Student: The target is a protein containing a sigma-70 region 3 domain. Where does a binder sit on it?

Tutor: On a mostly helical surface mixing hydrophobic and acidic side chains. All structures and binding changes here are computational predictions, not observations.

Student: The target sequence is: MHDDFYQMYLEEMKAITPCTQEENTQLLNDAAAGNEGAKKRLIEGNLEAALTCAKAYDGKGVLLTDLVAEANMALTMAVTEFLTNPGDGDFEGFLTARMKEALDLAVEEEESAEQTGEELAARVNVLQTVSQALARELGREATVEELADKMKMTVDEVKDIMKMAMDAMSMNAENADLEELAEVEGIEITEAAEDEEE

The starting minibinder, 86 residues long, is: GFREIKRRLKEFVRRVVPDDELRDFAIELIQEAEDERELFFLFMFIQAFRRMFRRMRRNGFGDERFFQRALEKARENLQIFRRFFR

Structure prediction before any mutation:
Amino acid sequence: MHDDFYQMYLEEMKAITPCTQEENTQLLNDAAAGNEGAKKRLIEGNLEAALTCAKAYDGKGVLLTDLVAEANMALTMAVTEFLTNPGDGDFEGFLTARMKEALDLAVEEEESAEQTGEELAARVNVLQTVSQALARELGREATVEELADKMKMTVDEVKDIMKMAMDAMSMNAENADLEELAEVEGIEITEAAEDEEE
Amino acid sequence: GFREIKRRLKEFVRRVVPDDELRDFAIELIQEAEDERELFFLFMFIQAFRRMFRRMRRNGFGDERFFQRALEKARENLQIFRRFFR
């Protein structure tokens, strides 16, 4: 469904003639005079520039459809900002700068989220490994206190790792996306009362 | 058609937007839309918010403060959208 809308968006965008620099200048004057149609045309007439800008970021870990969405949002906000504070009067330069800032941030956010997820998975893997080793030693499941002692962590730190893993699963509960849970490998939910899955 | 696109977009929003207030606001904007171009542009705004929420779920991240900040930003962006098309 959402892929259908993206393709329809691309087809509709191709029907829109991009604004020239001269057309943008006139539309900015019209919008400043209160013409709401000029504001809409400024956005529509620069959608091709947003797509071009987004395509330059393809392959950096963010889906192209998401990059286009970020660029379009940045374009809309930039037009609003420029109409109230034109600065140097370089509209096209201002749009490009704002879109690149948004796209840079989107790439940085994706990289950060991947690192956070990898860090959580590594912590869960260590916790599971220690838990299994202690259970073998003890002949029973270890308590959270015994795990914390073995891992040289506080009880609260161990509980935080468990809670972060459980919260991630709870956020996926309505979708029942077990493939995402399997990618975190070996998460065992030991606090069953609030567990939505497994 | 235009009515069919509105219906399909409302179904999409109900499926992918987790917050009731944000969902209702997006549906209101869909109902107010005057042409297909508005609807497709609104879809792209909603897709940007969906990416953020999906990424949080996929990576196991559940900090409530991040989620509330993301919701606030999403709401602000939809208000900006409304000003441009209303």

What does F40->V + F84->V do to the binder?

Tutor: Neither phenylalanine has defined contacts, since the starting design cannot be placed reliably. The mutant is a better predicted binder and becomes the current lead. V40, on binder helix 3, meets target M8 and Y9, while V84, on helix 4, meets target K40 and I43. Smaller side chains may let the helices settle closer, though either mutation could be responsible.

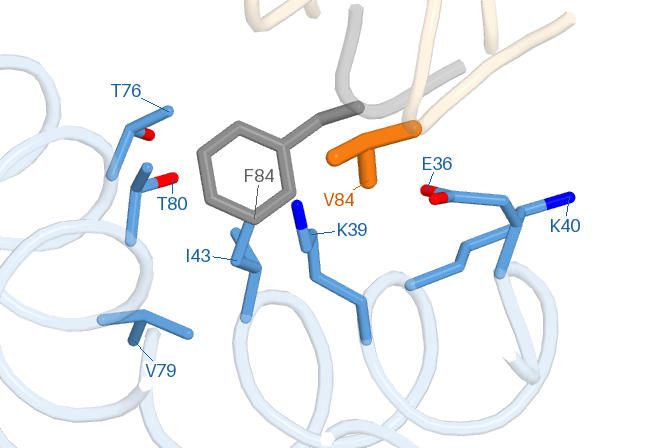
F84->V near target K39, K40 and I43, with the old side chain gray, the new one orange and target residues blue. Each close-up shows one of several predicted models, with close polar atoms joined by dashes; the text goes by what most predictions agree on, which may be fewer bonds.

Student: What about L9->V + R50->K + R57->K?

Tutor: L9, on helix 1, has no regular partner. On helix 3, R50 hydrogen-bonds to target N175, and R57 touches target M171 and pairs with E174. Predicted binding is about level, so the lead stays. The binder shifts and both lysines lose contact, perhaps offset by V9 reaching target F5 and binder F45 reaching N72.

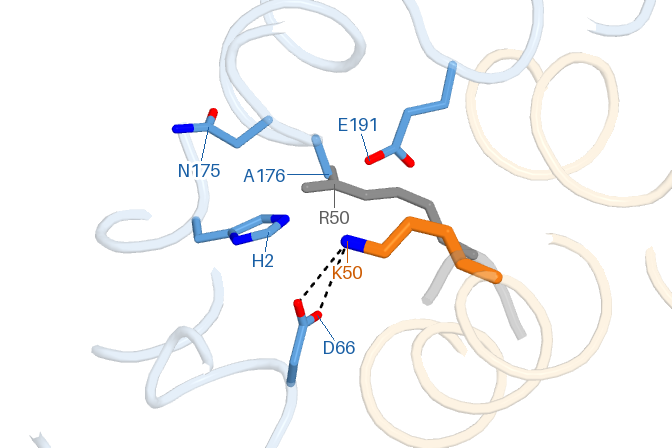
R50->K near target D66 and N175.

Student: And F43->Y?

Tutor: F43, on helix 3, lies against target H2 and F5. The mutant performs similarly in silico and is dropped. Tyrosine keeps the F5 contact, but its hydroxyl finds no partner, and the shifted binder trades contacts elsewhere.

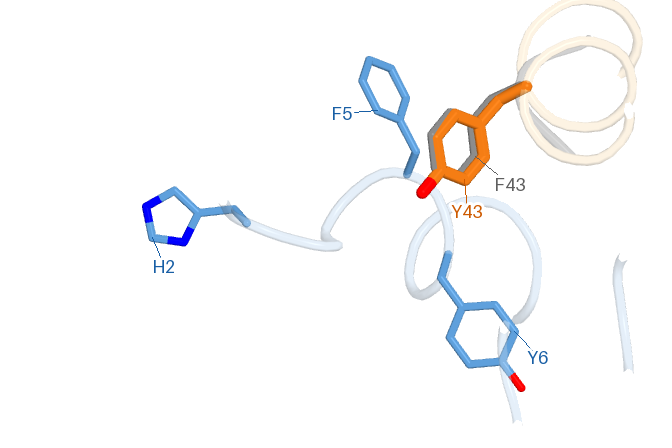
F43->Y beside target H2, F5 and Y6.

Student: How does R8->I + E36->F fare?

Tutor: Binder R8 touches target M1 and forms a salt bridge with D4, while binder E36 grazes M8. The mutant is expected to be a weaker binder and is discarded. It can no longer be placed reliably. Losing the salt bridge may contribute, as may putting a bulky ring beside acidic residues.

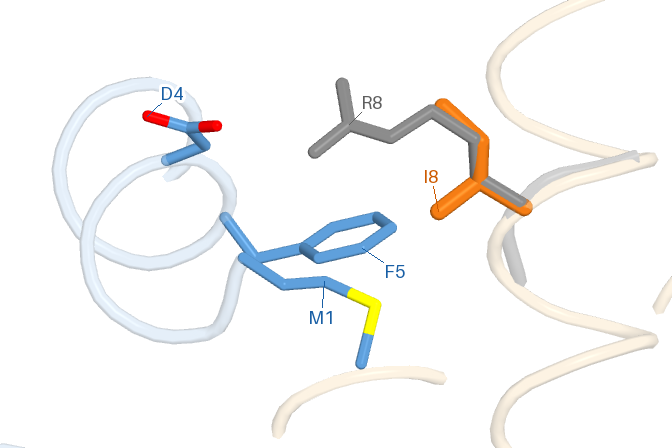
R8->I near target M1, D4 and F5.

Student: What of F43->Y + Q47->R + F67->R?

Tutor: F43 rests on target H2 and F5, Q47 hydrogen-bonds to target T65 and D66 and touches A69, and F67 has no lasting contact. This is a predicted gain and the new lead. R47 forms salt bridges with target D3 and D66, Y43 hydrogen-bonds to D3, and R67 stays off the interface. Since Y43 alone changes little, a positive charge between the aspartates is the likeliest explanation, though it is not isolated.

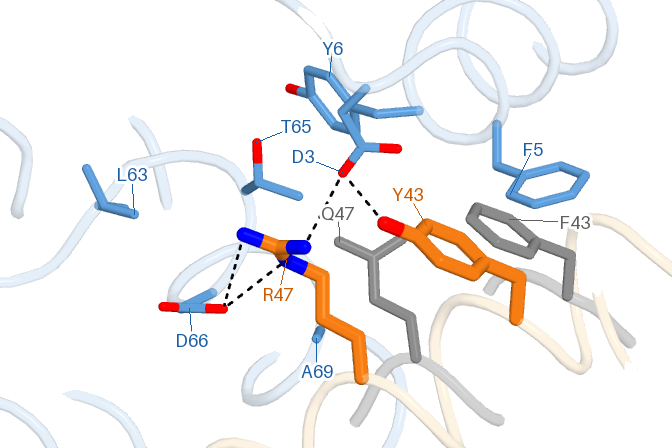
Q47->R + F43->Y with target D3, F5, T65 and D66.

Student: And R86->L, at the binder's tail?

Tutor: R86 makes no consistent target contact. The mutant outperforms in silico and is carried forward. Leucine makes none either. Binder R83 gains a salt bridge with target E36 while binder R37 loses one with E44, so the contacts offer no clear explanation.

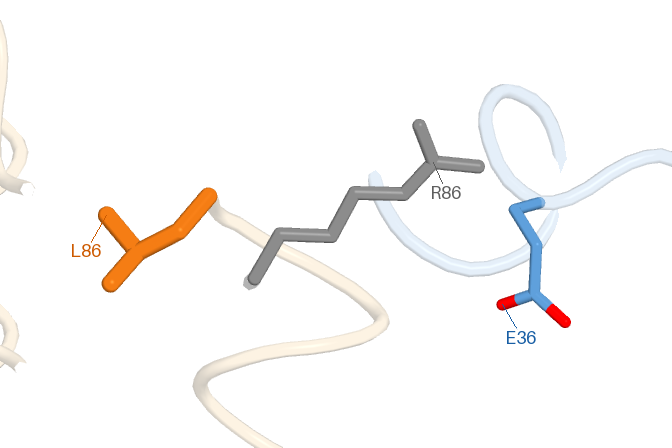
R86->L with target E36.

Student: What happens with E21->D + R83->E?

Tutor: E21, on helix 2, is off the interface. R83 pairs with target E36 but sits near the positive K39. The mutant is predicted to bind more weakly, so the lead stands. D21 remains out of contact, E83 pairs with K39, and the binder shifts. The new pairing may be a poor substitute, though D21 could also matter.

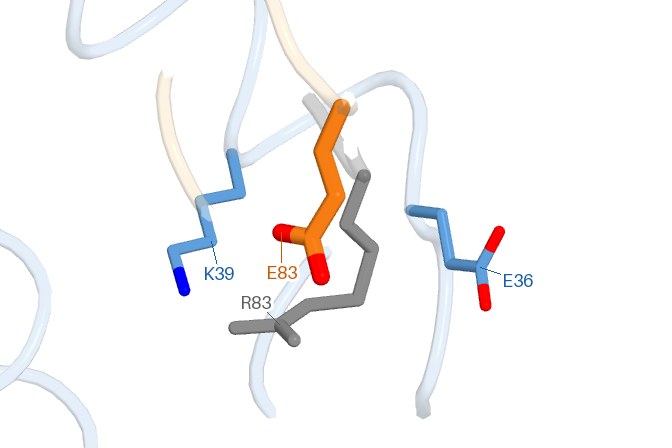
R83->E beside target E36 and K39.

Student: How about M44->L?

Tutor: M44, on helix 3, nestles among target Y6, Y9, V68 and A69. Predicted binding hardly moves, and the lead keeps methionine. Leucine holds only Y9 and A69, but binder F45 and I80 reach target M73 and M77, which may compensate.

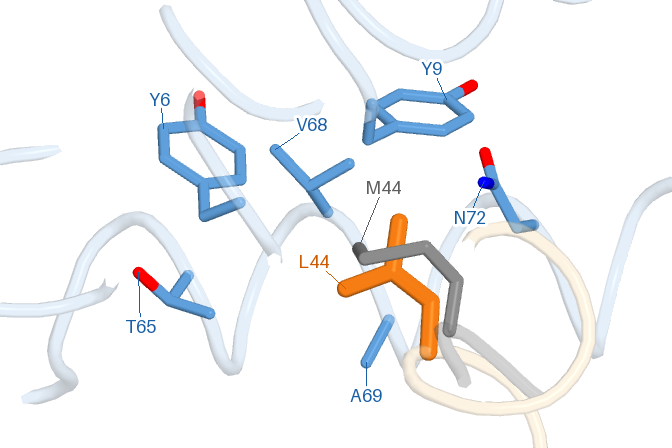
M44->L among target Y6, Y9, V68 and A69.

Student: And the charge reversals E36->R + R57->E?

Tutor: Binder E36 sits near the like-charged target E12, and R57 touches M171 and pairs with target E174. The mutant is expected to be a stronger binder and takes over as lead. R36 forms salt bridges with target E11 and E12 and touches M8, while E57 only brushes M171. Turning repulsion into attraction at 36 probably outweighs the lost pair.

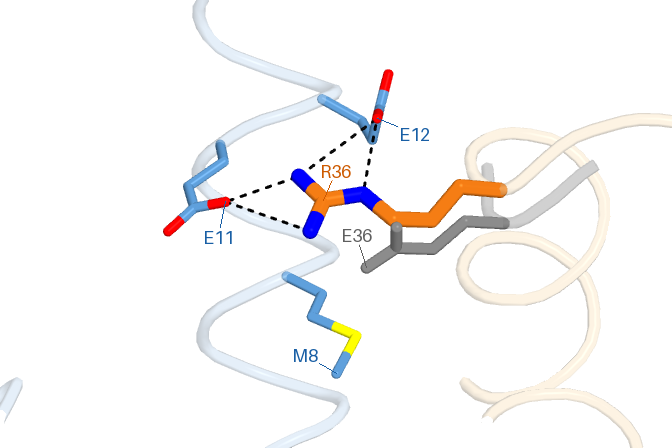
E36->R beside target M8, E11 and E12.

Student: What does R37->Y + M44->G do?

Tutor: R37 pairs with target E12 and touches I16, while M44 fills the patch around target Y9. The result is a large predicted loss, and the lead is retained. Y37 hydrogen-bonds to target E44 but gives up the salt bridge, and G44 scarcely reaches A69. The binder shifts, its F41 leaving Y9. Glycine probably leaves a cavity and loosens the helix, although the mutations share the blame.

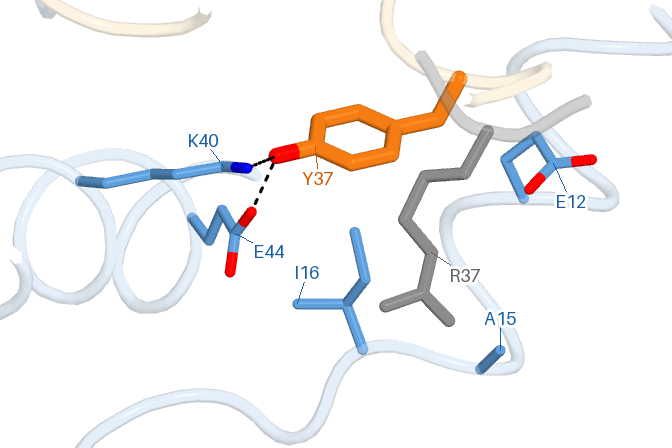
R37->Y near target E12, K40 and E44.

Student: And L9->E + M56->I?

Tutor: L9 leans on target F5, and M56 has no stable partner. The mutant is a comparable predicted binder and is set aside. E9 still touches F5, I56 remains unengaged, and binder R55 gains a salt bridge with target E70. Position 9 seems tolerant.

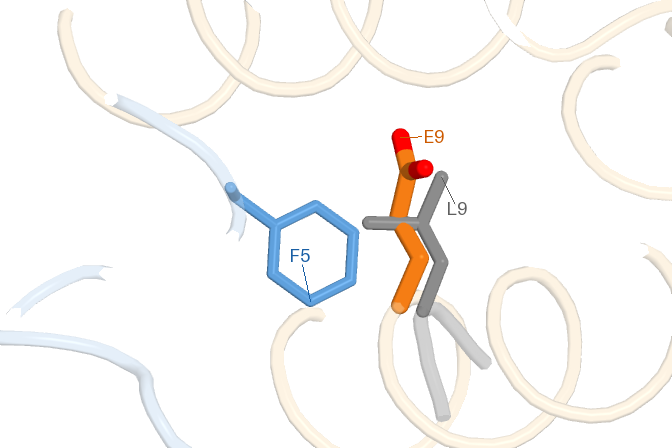
L9->E beside target F5.

Student: What about I5->V?

Tutor: I5, on helix 1, contacts target F5 and M8. There is no real predicted change, so isoleucine stays. Valine keeps both contacts despite a shift, suggesting that the extra carbon adds little.

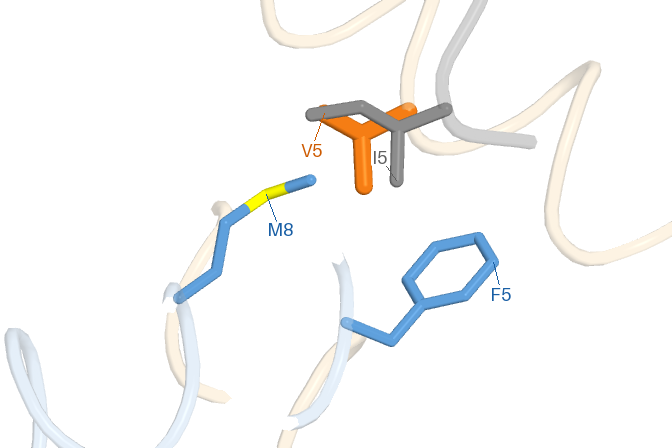
I5->V beside target F5 and M8.

Student: How does R8->I + L9->I + R47->N do?

Tutor: R8 pairs with target D4 and, like L9, touches F5. R47 pairs with target D66 and touches T65 and A69. The mutant underperforms in silico and is not kept. Both isoleucines touch F5, but N47 offers only a hydrogen bond to D66, and the shifted binder loses packing on target Y6, M73 and M77. Removing positive charges from an acidic surface is the likely cost.

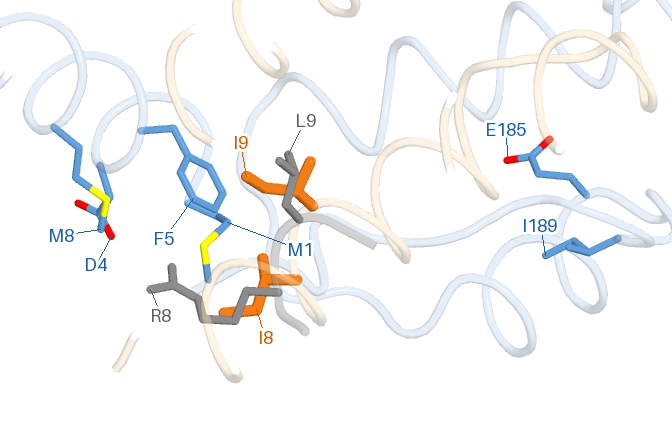
R8->I + L9->I near target D4, F5 and M8.

Student: And Y43->V + M44->L?

Tutor: Y43 lies on target F5, and M44 on Y6, Y9, V68 and A69. The mutant is a far poorer predicted binder, leaving the lead in place. V43 still touches F5 and L44 keeps Y9 and A69, but binder helix 1 moves from target F5 and M8 toward E174 and L181. As M44->L alone is neutral in an earlier lead, losing the ring at 43 is the likelier cause.

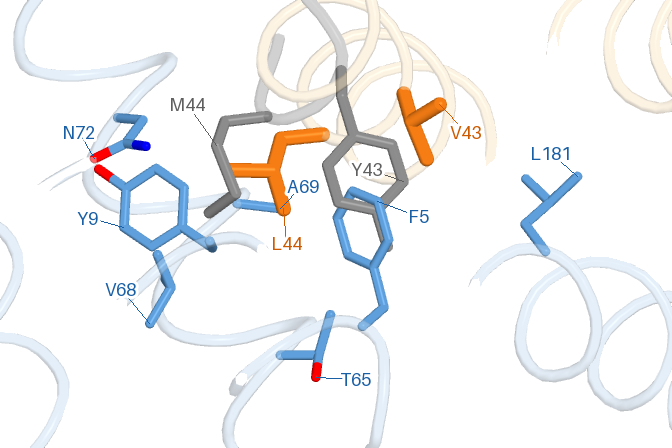
M44->L + Y43->V near target F5, Y9 and A69.

Student: What of M44->L + A48->V?

Tutor: M44 occupies that same patch, and A48, a turn along the helix, touches target A69 and M73. The mutant is predicted to bind more tightly and becomes the current lead. L44 again holds Y9 and A69, while V48 adds target E70 to alanine's contacts. Given leucine's earlier neutrality, valine probably helps by filling spare room, though the two may cooperate.

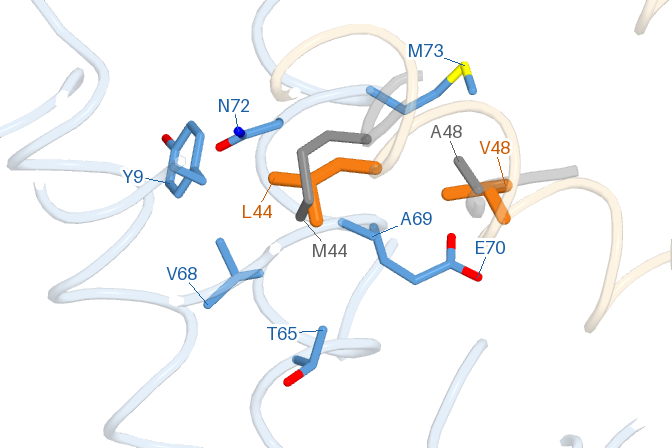
M44->L + A48->V near target Y9, A69, E70 and M73.

Student: And R47->K?

Tutor: R47 bridges target D3 and D66 and touches T65. The mutant is a poorer predicted binder, so arginine stays. Lysine keeps both salt bridges, though binder R58 loses target M171. The contacts explain little, but arginine's broader charged group may hold the aspartates better.

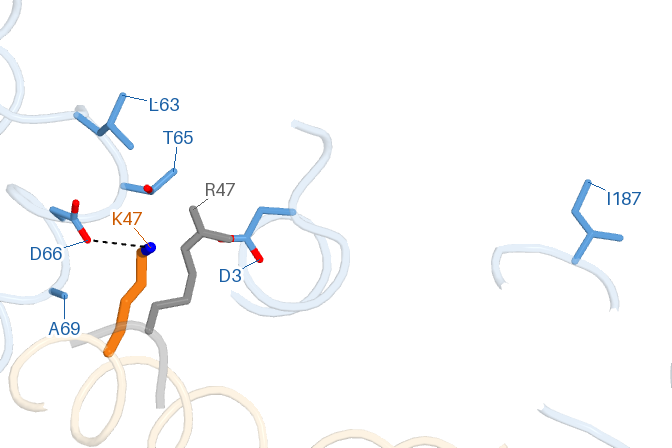
R47->K near target D3, T65 and D66.

Student: What does I5->Y do?

Tutor: I5 sits against target F5 and M8. The mutant is on par in silico, and the lead is unchanged. Tyrosine touches the same residues, so this position seems to accept hydrophobic groups of different sizes.

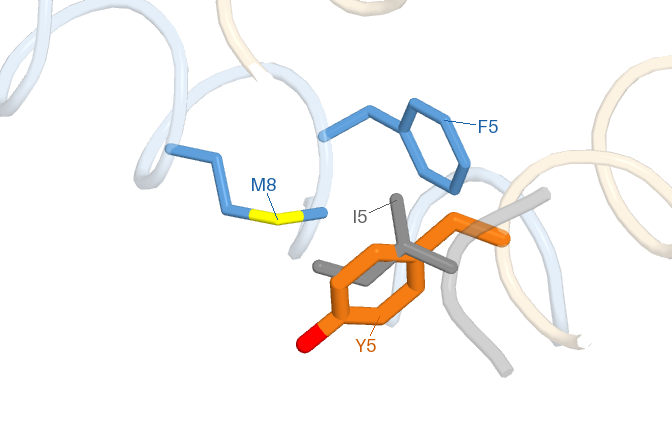
I5->Y beside target F5 and M8.

Student: Which design comes out best overall?

Tutor: The one carrying F40->V + F84->V + F43->Y + Q47->R + F67->R + R86->L + E36->R + R57->E + M44->L + A48->V. It is a far better predicted binder than the start, with a confidently modelled interface.

Its sequence is: GFREIKRRLKEFVRRVVPDDELRDFAIELIQEAEDRRELVFLYLFIRVFRRMFRRMERNGFGDERFRQRALEKARENLQIFRRVFL

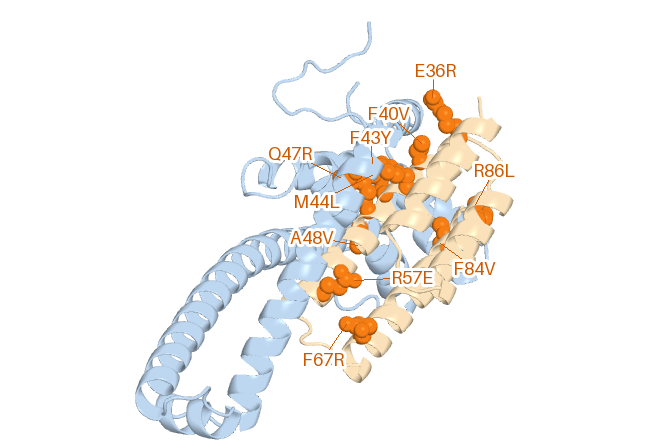
The final complex, with the target pale blue, the binder pale orange and side chains that differ from the start as orange spheres.

Student: So what does this target want from a binder?

Tutor: The predictions favor a hydrophobic face on binder helix 3, edged with positive charge. That means valine at 40 against target M8 and Y9, an aromatic ring at 43 on F5, leucine or methionine at 44 on Y9 and A69, and valine at 48 by M73. Binder F41, F45, I80, V84 and F85 extend the packing, though only 84 is varied here.

They also favor arginines facing acids: binder 47 at target D3 and D66, 36 and 37 around E11 and E12, and 8 at D4. Binder R51 and R55 add unvaried salt bridges, while positions 5 and 9 appear forgiving. The changes to avoid are lysine at 47 and, judging from combined mutations, stripping the charge from 8, 37 or 47, reversing it at 83, or shrinking 43 to valine or 44 to glycine.